# A helical minibinder for an ArpU family regulator

A proline, set just where an early strand gives way to a helix, marked the site on our target, an ArpU family transcriptional regulator. Against it we had a helical minibinder of 64 residues. Every structure and outcome here came from a predictive model, so effects on binding are plausible estimates that nobody measured.

Target sequence: MRLFEVIDPDRTAKNVADFLSGKGRYKYRGYPKLLEDEQVFGKVSSSGGDITGVHGSRHNWVEEVMIDKAHCREAISCVKDAINTCLPAQRTILKERYINGAKRGIVMQMVLIGGNDEYQDADIVARTRFAAALDKFVKARGCEDLIPPLQVWIQEWE

Starting binder: SARAYYRIVLAYYGVFGDDEELYQIAKSYKDAAKELMKNNASDEEFKKLMRQLYAEIKEVKEQQ

The two are predicted to dock like this:
Amino acid sequence: MRLFEVIDPDRTAKNVADFLSGKGRYKYRGYPKLLEDEQVFGKVSSSGGDITGVHGSRHNWVEEVMIDKAHCREAISCVKDAINTCLPAQRTILKERYINGAKRGIVMQMVLIGGNDEYQDADIVARTRFAAALDKFVKARGCEDLIPPLQVWIQEWE
Amino acid sequence: SARAYYRIVLAYYGVFGDDEELYQIAKSYKDAAKELMKNNASDEEFKKLMRQLYAEIKEVKEQQ
């Protein structure tokens, strides 16, 4: 008897939460890090002469910064597009609970869910849908170096 | 626990959000799993439901 592939909902959902909020093992590899890096590359590119004055290798340094910025933006677009494929309540949970850090009770009111169990169900669905959509965009756009896979699969029962 | 098995089915329901055929299958199994949870069904009943879900998913993917 061969076992089939089963998604691990708890580990997958935790990876999503930690990635979007920049916590745990995603502290230096999460979405906030991507946003920060894109801003840093933007400041370096817009400083003008400071970029060019230090080493004399103007072409390679500026081109590398612009390539890194574009790649970082592409990774950010994977995250944004993955969220945008989600249903409205799911988008609210992802953005408000995990990116913006709003308290659970506030987010429950935003999505009009009064029960804790019902909210937990909606939350796990939102995070698992996001993880699946993100993986597709990341692979399609070649951003695996910046965004690790968030889905956790178990191939065995018991 | 029954809730743990239900959460696994919920995860499949989330995963298939972008494929209408697989989404409807996962939705029907989510509803079935919720009913099993309400009735305190055995682990074997949940495992049977999940094996059925996987078989249907596999069949649909093979036709795509």
């Amino acid at each position: 008897m061969r076992l089939f592939e089963v998604i691990d909902p708890d580990r997958t959902a935790k990876n999503v939460a930690d990635f979007l909020s920049g916590k745990g093992r995603y502290k230096y590899r999460g979405y906030p890090k991507l946003l920060e890096d894109e801003q840093v590359f933007g400041k370096v590119s817009s400083s003008g002469g400071d970029i060019t004055g230090v080493h004399g290798s103007r072409h390679n340094w500026v081109e590398e910064v612009m390539i890194d910025k574009a790649h970082c933006r592409e990774a950010i677009s994977c995250v944004k597009d993955a969220i945008n494929t989600c249903l409205p309540a799911q988008r609210t949970i992802l953005k408000e609970r995990y990116i913006n850090g709003a308290k659970r009770g506030i987010v429950m009111q935003m999505v009009l869910i009064g029960g804790n169990d019902e909210y937990q169900d909606a939350d796990i669905v939102a995070r698992t849908r996001f993880a699946a959509a993100l993986d597709k965009f990341v692979k399609a756009r070649g951003c695996e170096d910046l965004i690790p896979p968030l889905q956790v699969w178990i191939q065995e029962w018991e | 626990s029954a809730r743990a098995y239900y959460r696994i089915v919920l995860a499949y329901y989330g995963v298939f959000g972008d494929d209408e055929e697989l989404y409807q299958i996962a939705k029907s199994y989510k509803d079935a799993a919720k009913e099993l949870m309400k009735n305190n069904a055995s682990d074997e009943e949940f495992k049977k439901l999940m094996r059925q879900l996987y078989a249907e998913i596999k069949e649909v993917k093979e036709q795509q």

That proline was the target's Pro9. The binder's first helix lay across it and along the target helix running from Asp121 to Lys136, while its third helix reached the target's Phe4. Each variant was built on, and compared with, the best design so far, which we will call the template. Residues belong to the binder unless assigned to the target.

## 1. Positions 15 and 16

We began with p.Val15Thr/p.Phe16Tyr in the first helix. Val15 rested against the target's Ala132, and Phe16 had no lasting contact.

Predicted affinity rose sharply, and this became the template. Thr15 now met the target's Trp153, which Tyr16 also grazed. Either new hydroxyl may have suited this edge of the site, but their contributions could not be separated.

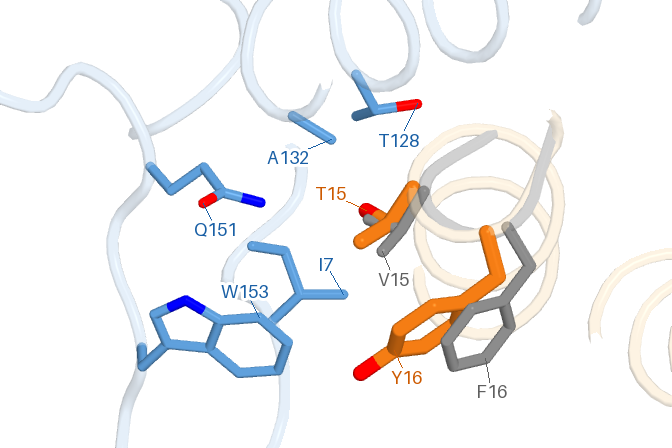
p.Val15Thr/p.Phe16Tyr near the target's Ala132 and Trp153, with old side chains gray, new ones orange and target residues blue. Throughout, dashed lines are the polar contacts of just the one model drawn; the text follows the consensus of the predictions, so the two can differ.

## 2. Positions 14 and 18

Next came p.Gly14Leu/p.Asp18Glu. Gly14 skimmed the target's Val125, Thr128 and Arg129, while Asp18, in the following loop, formed a salt bridge with the target's Lys136.

The variant ranked far lower and was dropped. Glu18 kept the bridge, and Leu14 pressed into glycine's neighbors and the target's Pro9. But the binder shifted, and Ile8 and Leu10 lost contacts. The leucine may have wedged the helices out of alignment.

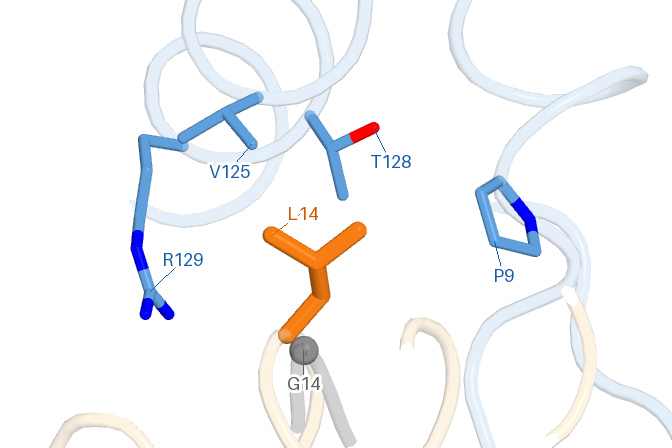
p.Gly14Leu by the target's Pro9, Val125, Thr128 and Arg129, with the old binder laid onto the new pose.

## 3. Positions 10 and 11

In p.Leu10Met/p.Ala11Tyr, two central residues changed. Leu10 lay against the target's Asp121, Ile124 and Val125, and Ala11 against its Ile7 and Pro9.

The pair was predicted to be strongly deleterious, so the template stayed. The binder could no longer be placed reliably. Tyrosine plausibly overfilled alanine's space, though methionine may have contributed.

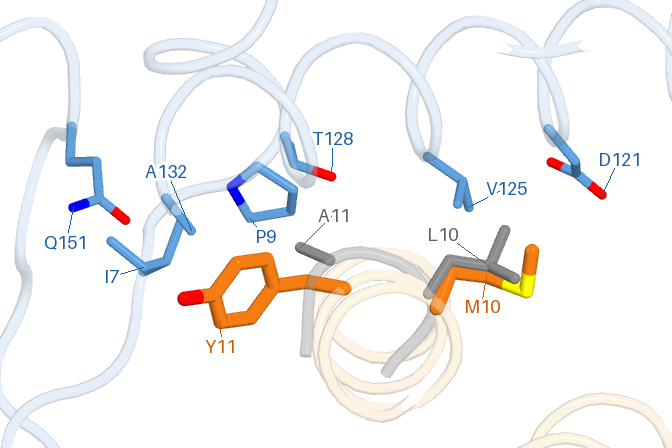
p.Leu10Met/p.Ala11Tyr among the target's Ile7, Pro9, Asp121 and Val125.

## 4. Positions 3 and 18

With p.Arg3Tyr/p.Asp18Leu, two charges went. Arg3 paired with the target's Asp121 and hydrogen-bonded to the backbone of its Asp117; Asp18 paired with its Lys136.

The result was predicted to be neutral, and the template was retained. Tyr3 hydrogen-bonded to the target's Gln120, Tyr6 engaged its Asp121, and Leu18 settled against its Arg129, Ala133 and Lys136. These contacts apparently offset the lost salt bridges.

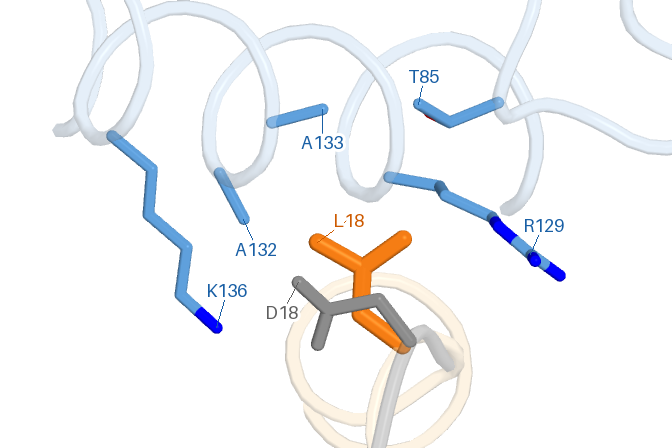
p.Asp18Leu beside the target's Arg129, Ala133 and Lys136.

## 5. Position 3

On its own, p.Arg3Thr shortened the side chain that reached the target's Asp117 and Asp121.

This was expected to reduce affinity and was not kept. Thr3 made no persistent contact, although Tyr6 again engaged the target's Asp121. Threonine was probably too short to reach partners available to arginine or tyrosine.

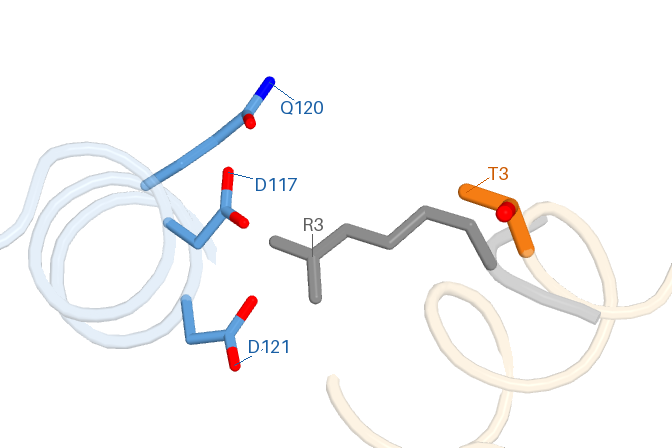
p.Arg3Thr opposite the target's Asp117, Gln120 and Asp121.

## 6. Positions 14 and 18

The variant p.Gly14His/p.Asp18Tyr put rings in place of the glycine near the target's Val125, Thr128 and Arg129 and the aspartate paired with its Lys136.

Predicted affinity fell steeply, and we kept the template. No dependable binding arrangement emerged. As with leucine, crowding at position 14 was a reasonable suspect, but position 18 had changed both times.

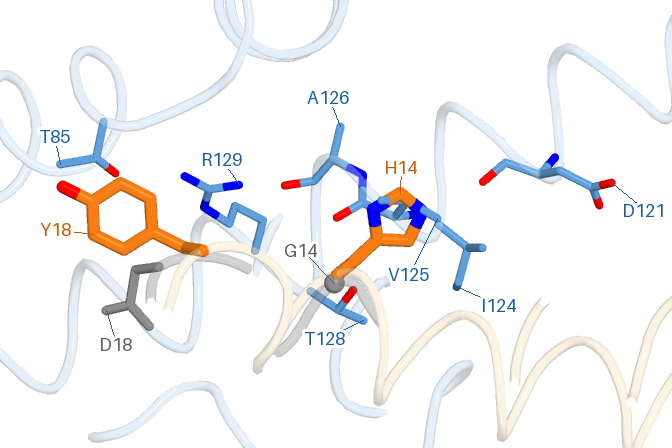
p.Gly14His/p.Asp18Tyr laid onto the earlier design's pose, near the target's Val125, Thr128 and Arg129.

## 7. Positions 10 and 18

Then came p.Leu10Phe/p.Asp18Gln, replacing the leucine on the target's Asp121, Ile124 and Val125 and the acid facing its Lys136.

This combination ranked much lower and was set aside. Its placement was uncertain. Since an uncharged residue at 18 had been tolerated in variant 4, the rigid ring at 10 seemed the likelier cause.

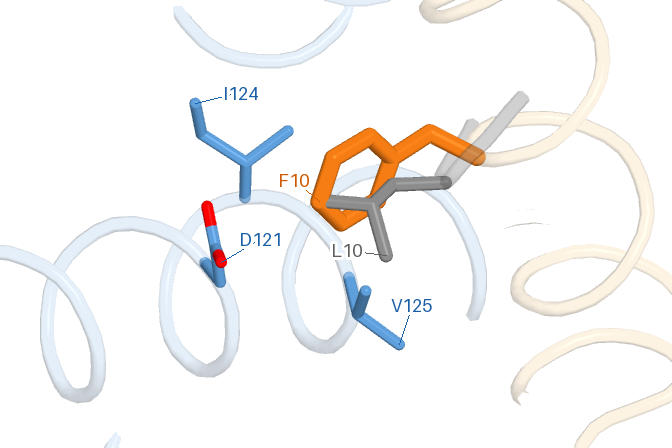
p.Leu10Phe against the target's Asp121, Ile124 and Val125.

## 8. Positions 6 and 54

In p.Tyr6Trp/p.Tyr54Ala, one tyrosine grew and another shrank. Tyr6 only brushed the target's Asp121; Tyr54, in the third helix, leaned on its Phe4 and Glu5.

The changes were expected to enhance affinity and gave us a new template. Trp6 lay against the target's Asp121 and hydrogen-bonded to it, Ala54 still touched its Phe4, and Arg7 gained its Pro9 and Ile124. The indole may have anchored the helix better, though neither change was tested alone.

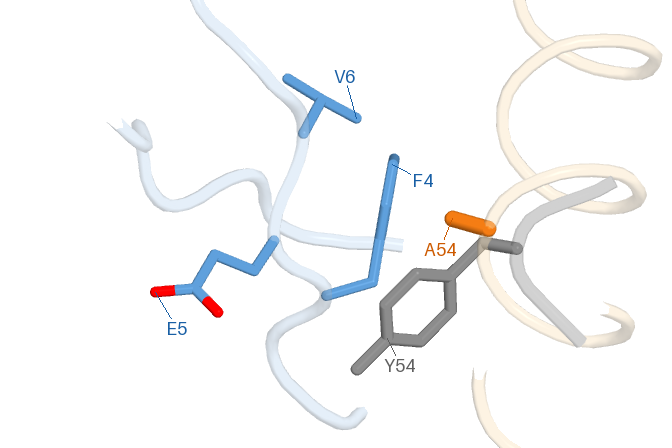
p.Tyr54Ala beside the target's Phe4, Glu5 and Val6.

## 9. Position 11

The single change p.Ala11Val added two methyl groups to a residue nestled among the target's Ile7, Pro9 and Thr128.

It was predicted to be very harmful and was discarded. The model found no convincing fit. Together with the earlier tyrosine, this suggested room for little more than alanine; valine also favors helices less.

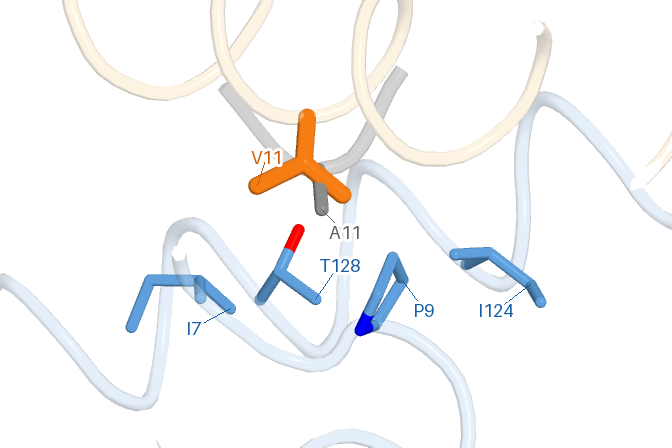
p.Ala11Val among the target's Ile7, Pro9 and Thr128.

## 10. Positions 16 and 58

We moved on to p.Tyr16Gln/p.Lys58Arg. Tyr16 lightly touched the target's Trp153, and Lys58, in the third helix, sat near the like charge of its Arg2.

A large drop in predicted affinity left the template unchanged. Gln16 had no stable partner, Arg58 preserved the like-charge pairing, and Ala11 and Tyr12 lost contacts with the target's Pro9 and Ile7, respectively. Losing the ring may have loosened the neighboring packing, though arginine could share responsibility.

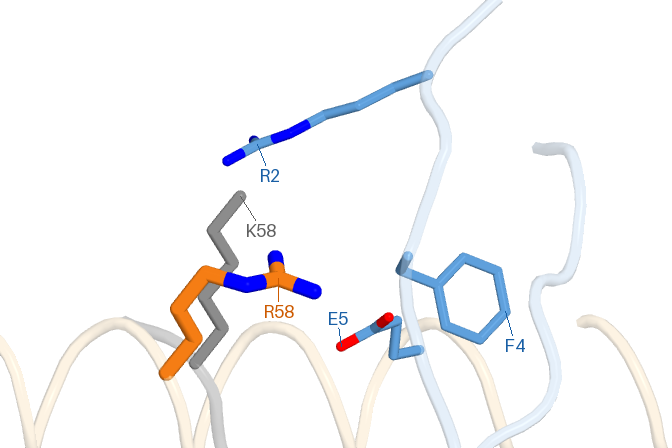
p.Lys58Arg near the target's Arg2, Phe4 and Glu5.

## 11. Positions 10 and 18

In p.Leu10Phe/p.Asp18Glu, Leu10 started on the target's Asp121 and Val125, and Asp18 on its Lys136.

The variant ranked far below the template and went no further. Once more the binder had no trustworthy position. Glutamate preserved the charge, so suspicion again fell on phenylalanine, without isolating it.

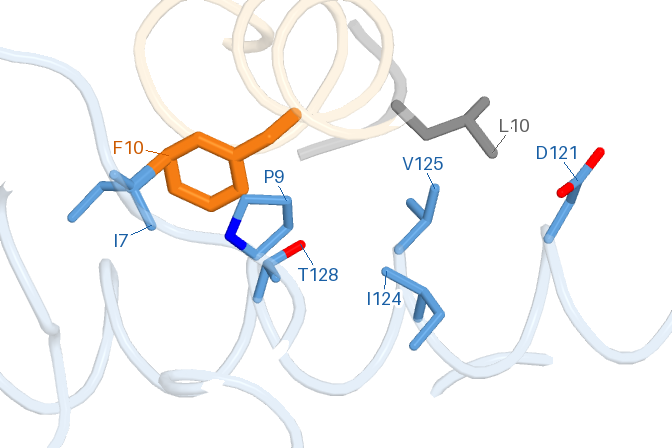
p.Leu10Phe near the target's Asp121, Ile124 and Val125.

## 12. Positions 17 and 51

Next was p.Gly17Ser/p.Arg51Glu. Gly17, in the loop, just reached the target's Arg129; Arg51, in the third helix, lay against its Phe4 and Glu158.

These changes were expected to reduce affinity greatly and were not adopted. Ser17 gained a hydrogen bond to the target's Arg129, while Glu51 kept its Phe4 but lost its Glu158. Reversing the charge near that acid may have been costly, as may replacing a flexible loop glycine.

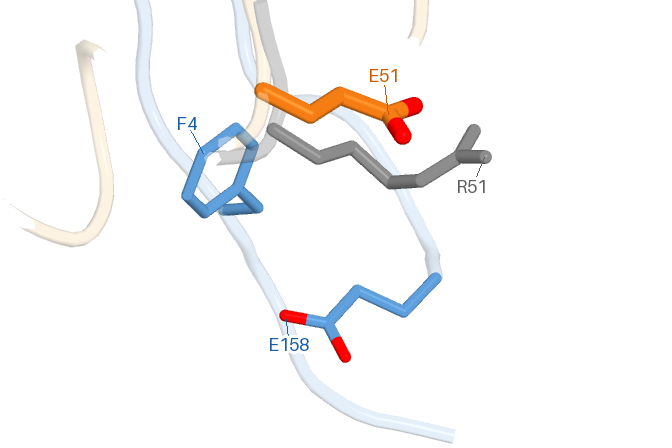
p.Arg51Glu by the target's Phe4 and Glu158.

## 13. Position 15

With p.Thr15Ala, we trimmed a side chain that now rested on the target's Ile7.

This was predicted to be beneficial and was carried forward. Ala15 only grazed its surroundings, but Tyr12 gained a hydrogen bond to the backbone of the target's Ile7, and Lys47 reached its Trp157. A smaller, helix-favoring residue perhaps let the binder seat better. Threonine's hydroxyl was evidently dispensable.

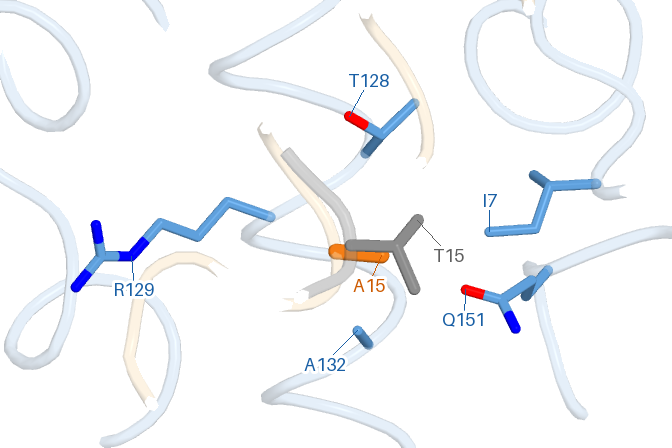
p.Thr15Ala amid the target's Ile7, Thr128, Arg129, Ala132 and Gln151.

## 14. Positions 13 and 50

The pair p.Tyr13Leu/p.Met50Trp altered a first-helix ring covering the target's Val125 and a third-helix methionine skimming its Phe4.

Predicted affinity fell substantially, so the template stood. Trp50 spread over the target's Phe4, Val6 and Glu156, but Leu13 lost contact, and the recent gains at Tyr12 and Lys47 vanished. The extra bulk may have displaced more useful interactions, or leucine may have been too short.

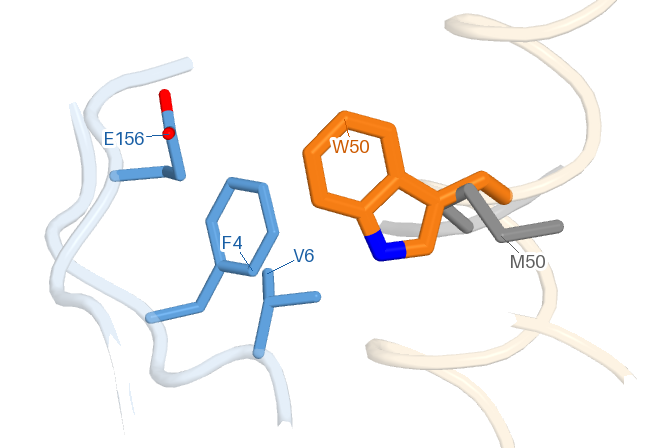
p.Met50Trp against the target's Phe4, Val6 and Glu156.

## 15. Positions 6 and 16

Two starting residues returned in p.Trp6Tyr/p.Tyr16Phe. Trp6 was hydrogen-bonded to the target's Asp121, while Tyr16 brushed its Ile7 and Trp153.

The reversal was predicted to be highly deleterious and was rejected. Tyr6 scarcely reached the target's Asp121, and Phe16 held no consistent contact. This supported a role for the indole, the hydroxyl or both, although Tyr16's faint contacts explained little.

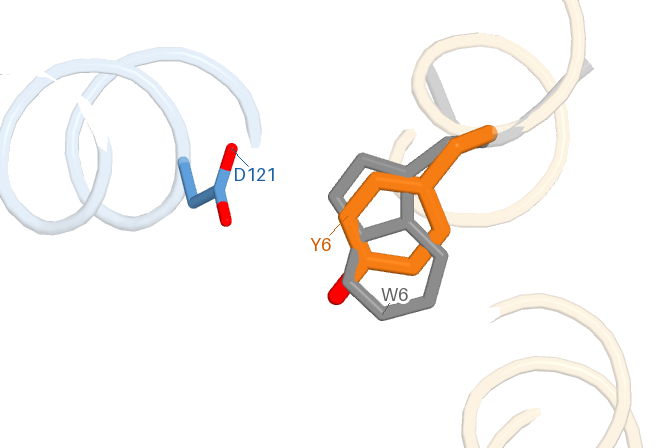
p.Trp6Tyr opposite the target's Asp121.

## 16. Position 12

In p.Tyr12Leu, we replaced a ring that lay on the target's Val6 and Ile7 and hydrogen-bonded to the latter's backbone.

The variant ranked far lower, and the template remained. Leu12 touched both residues but lost the hydrogen bond. Hydrophobic contact alone seemed insufficient: this strand probably favored tyrosine's flat ring and hydroxyl.

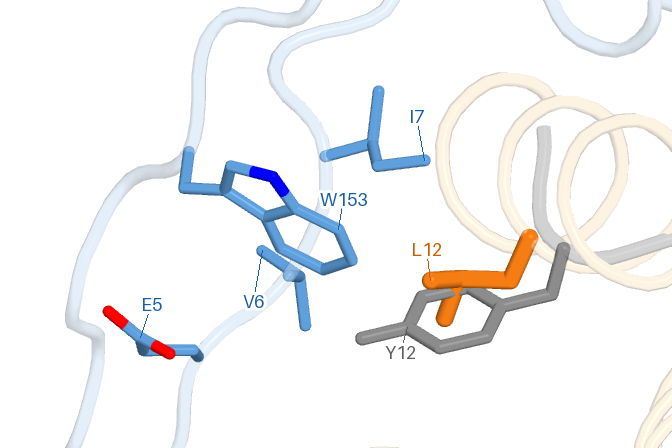
p.Tyr12Leu beside the target's Glu5, Val6, Ile7 and Trp153.

## What the predictions favored

The best design was variant 13, carrying p.Tyr6Trp/p.Val15Ala/p.Phe16Tyr/p.Tyr54Ala. It ranked far higher than the start, with a confidently modelled interface.

Final binder: SARAYWRIVLAYYGAYGDDEELYQIAKSYKDAAKELMKNNASDEEFKKLMRQLAAEIKEVKEQQ

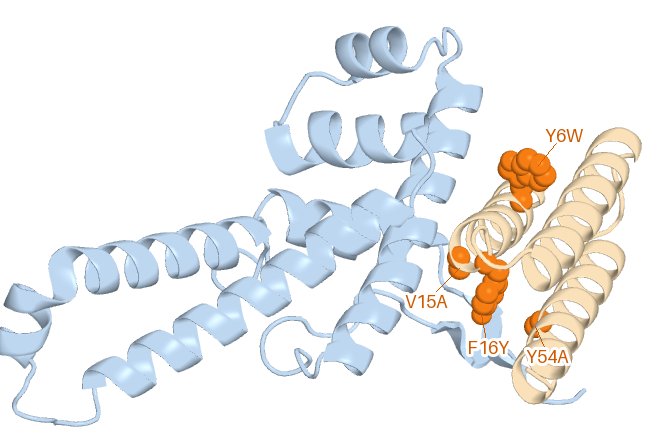
The final complex, with the target pale blue, the binder pale orange and side chains differing from the start as orange spheres.

The predictions favored a close-lying first helix with small residues facing the target: Ala11 against its Pro9, Ala15 nearby and, on evidence from paired changes, Gly14. Leucine was preferred at 10, over the target's Val125, and tyrosine at 12, with its hydrogen bond to the target's strand. Trp6, Tyr13 and Tyr16 were also favored, though never tested singly.

Around this core, position 3 seemed to need a long side chain. Arg7 and Asp18 paired with the target's Asp10 and Lys136, although the latter bridge appeared replaceable. Ile8 covered the target's Val6 and Pro9, Lys47 met its Trp157, and Arg51 and Ala54 its Phe4.

The predictions argued against added bulk at 10, 11 and 14, against losing the ring and hydroxyl at 12 and, more tentatively, against an acid at 51. Extra contacts were worth little when they disturbed the seating of the first helix.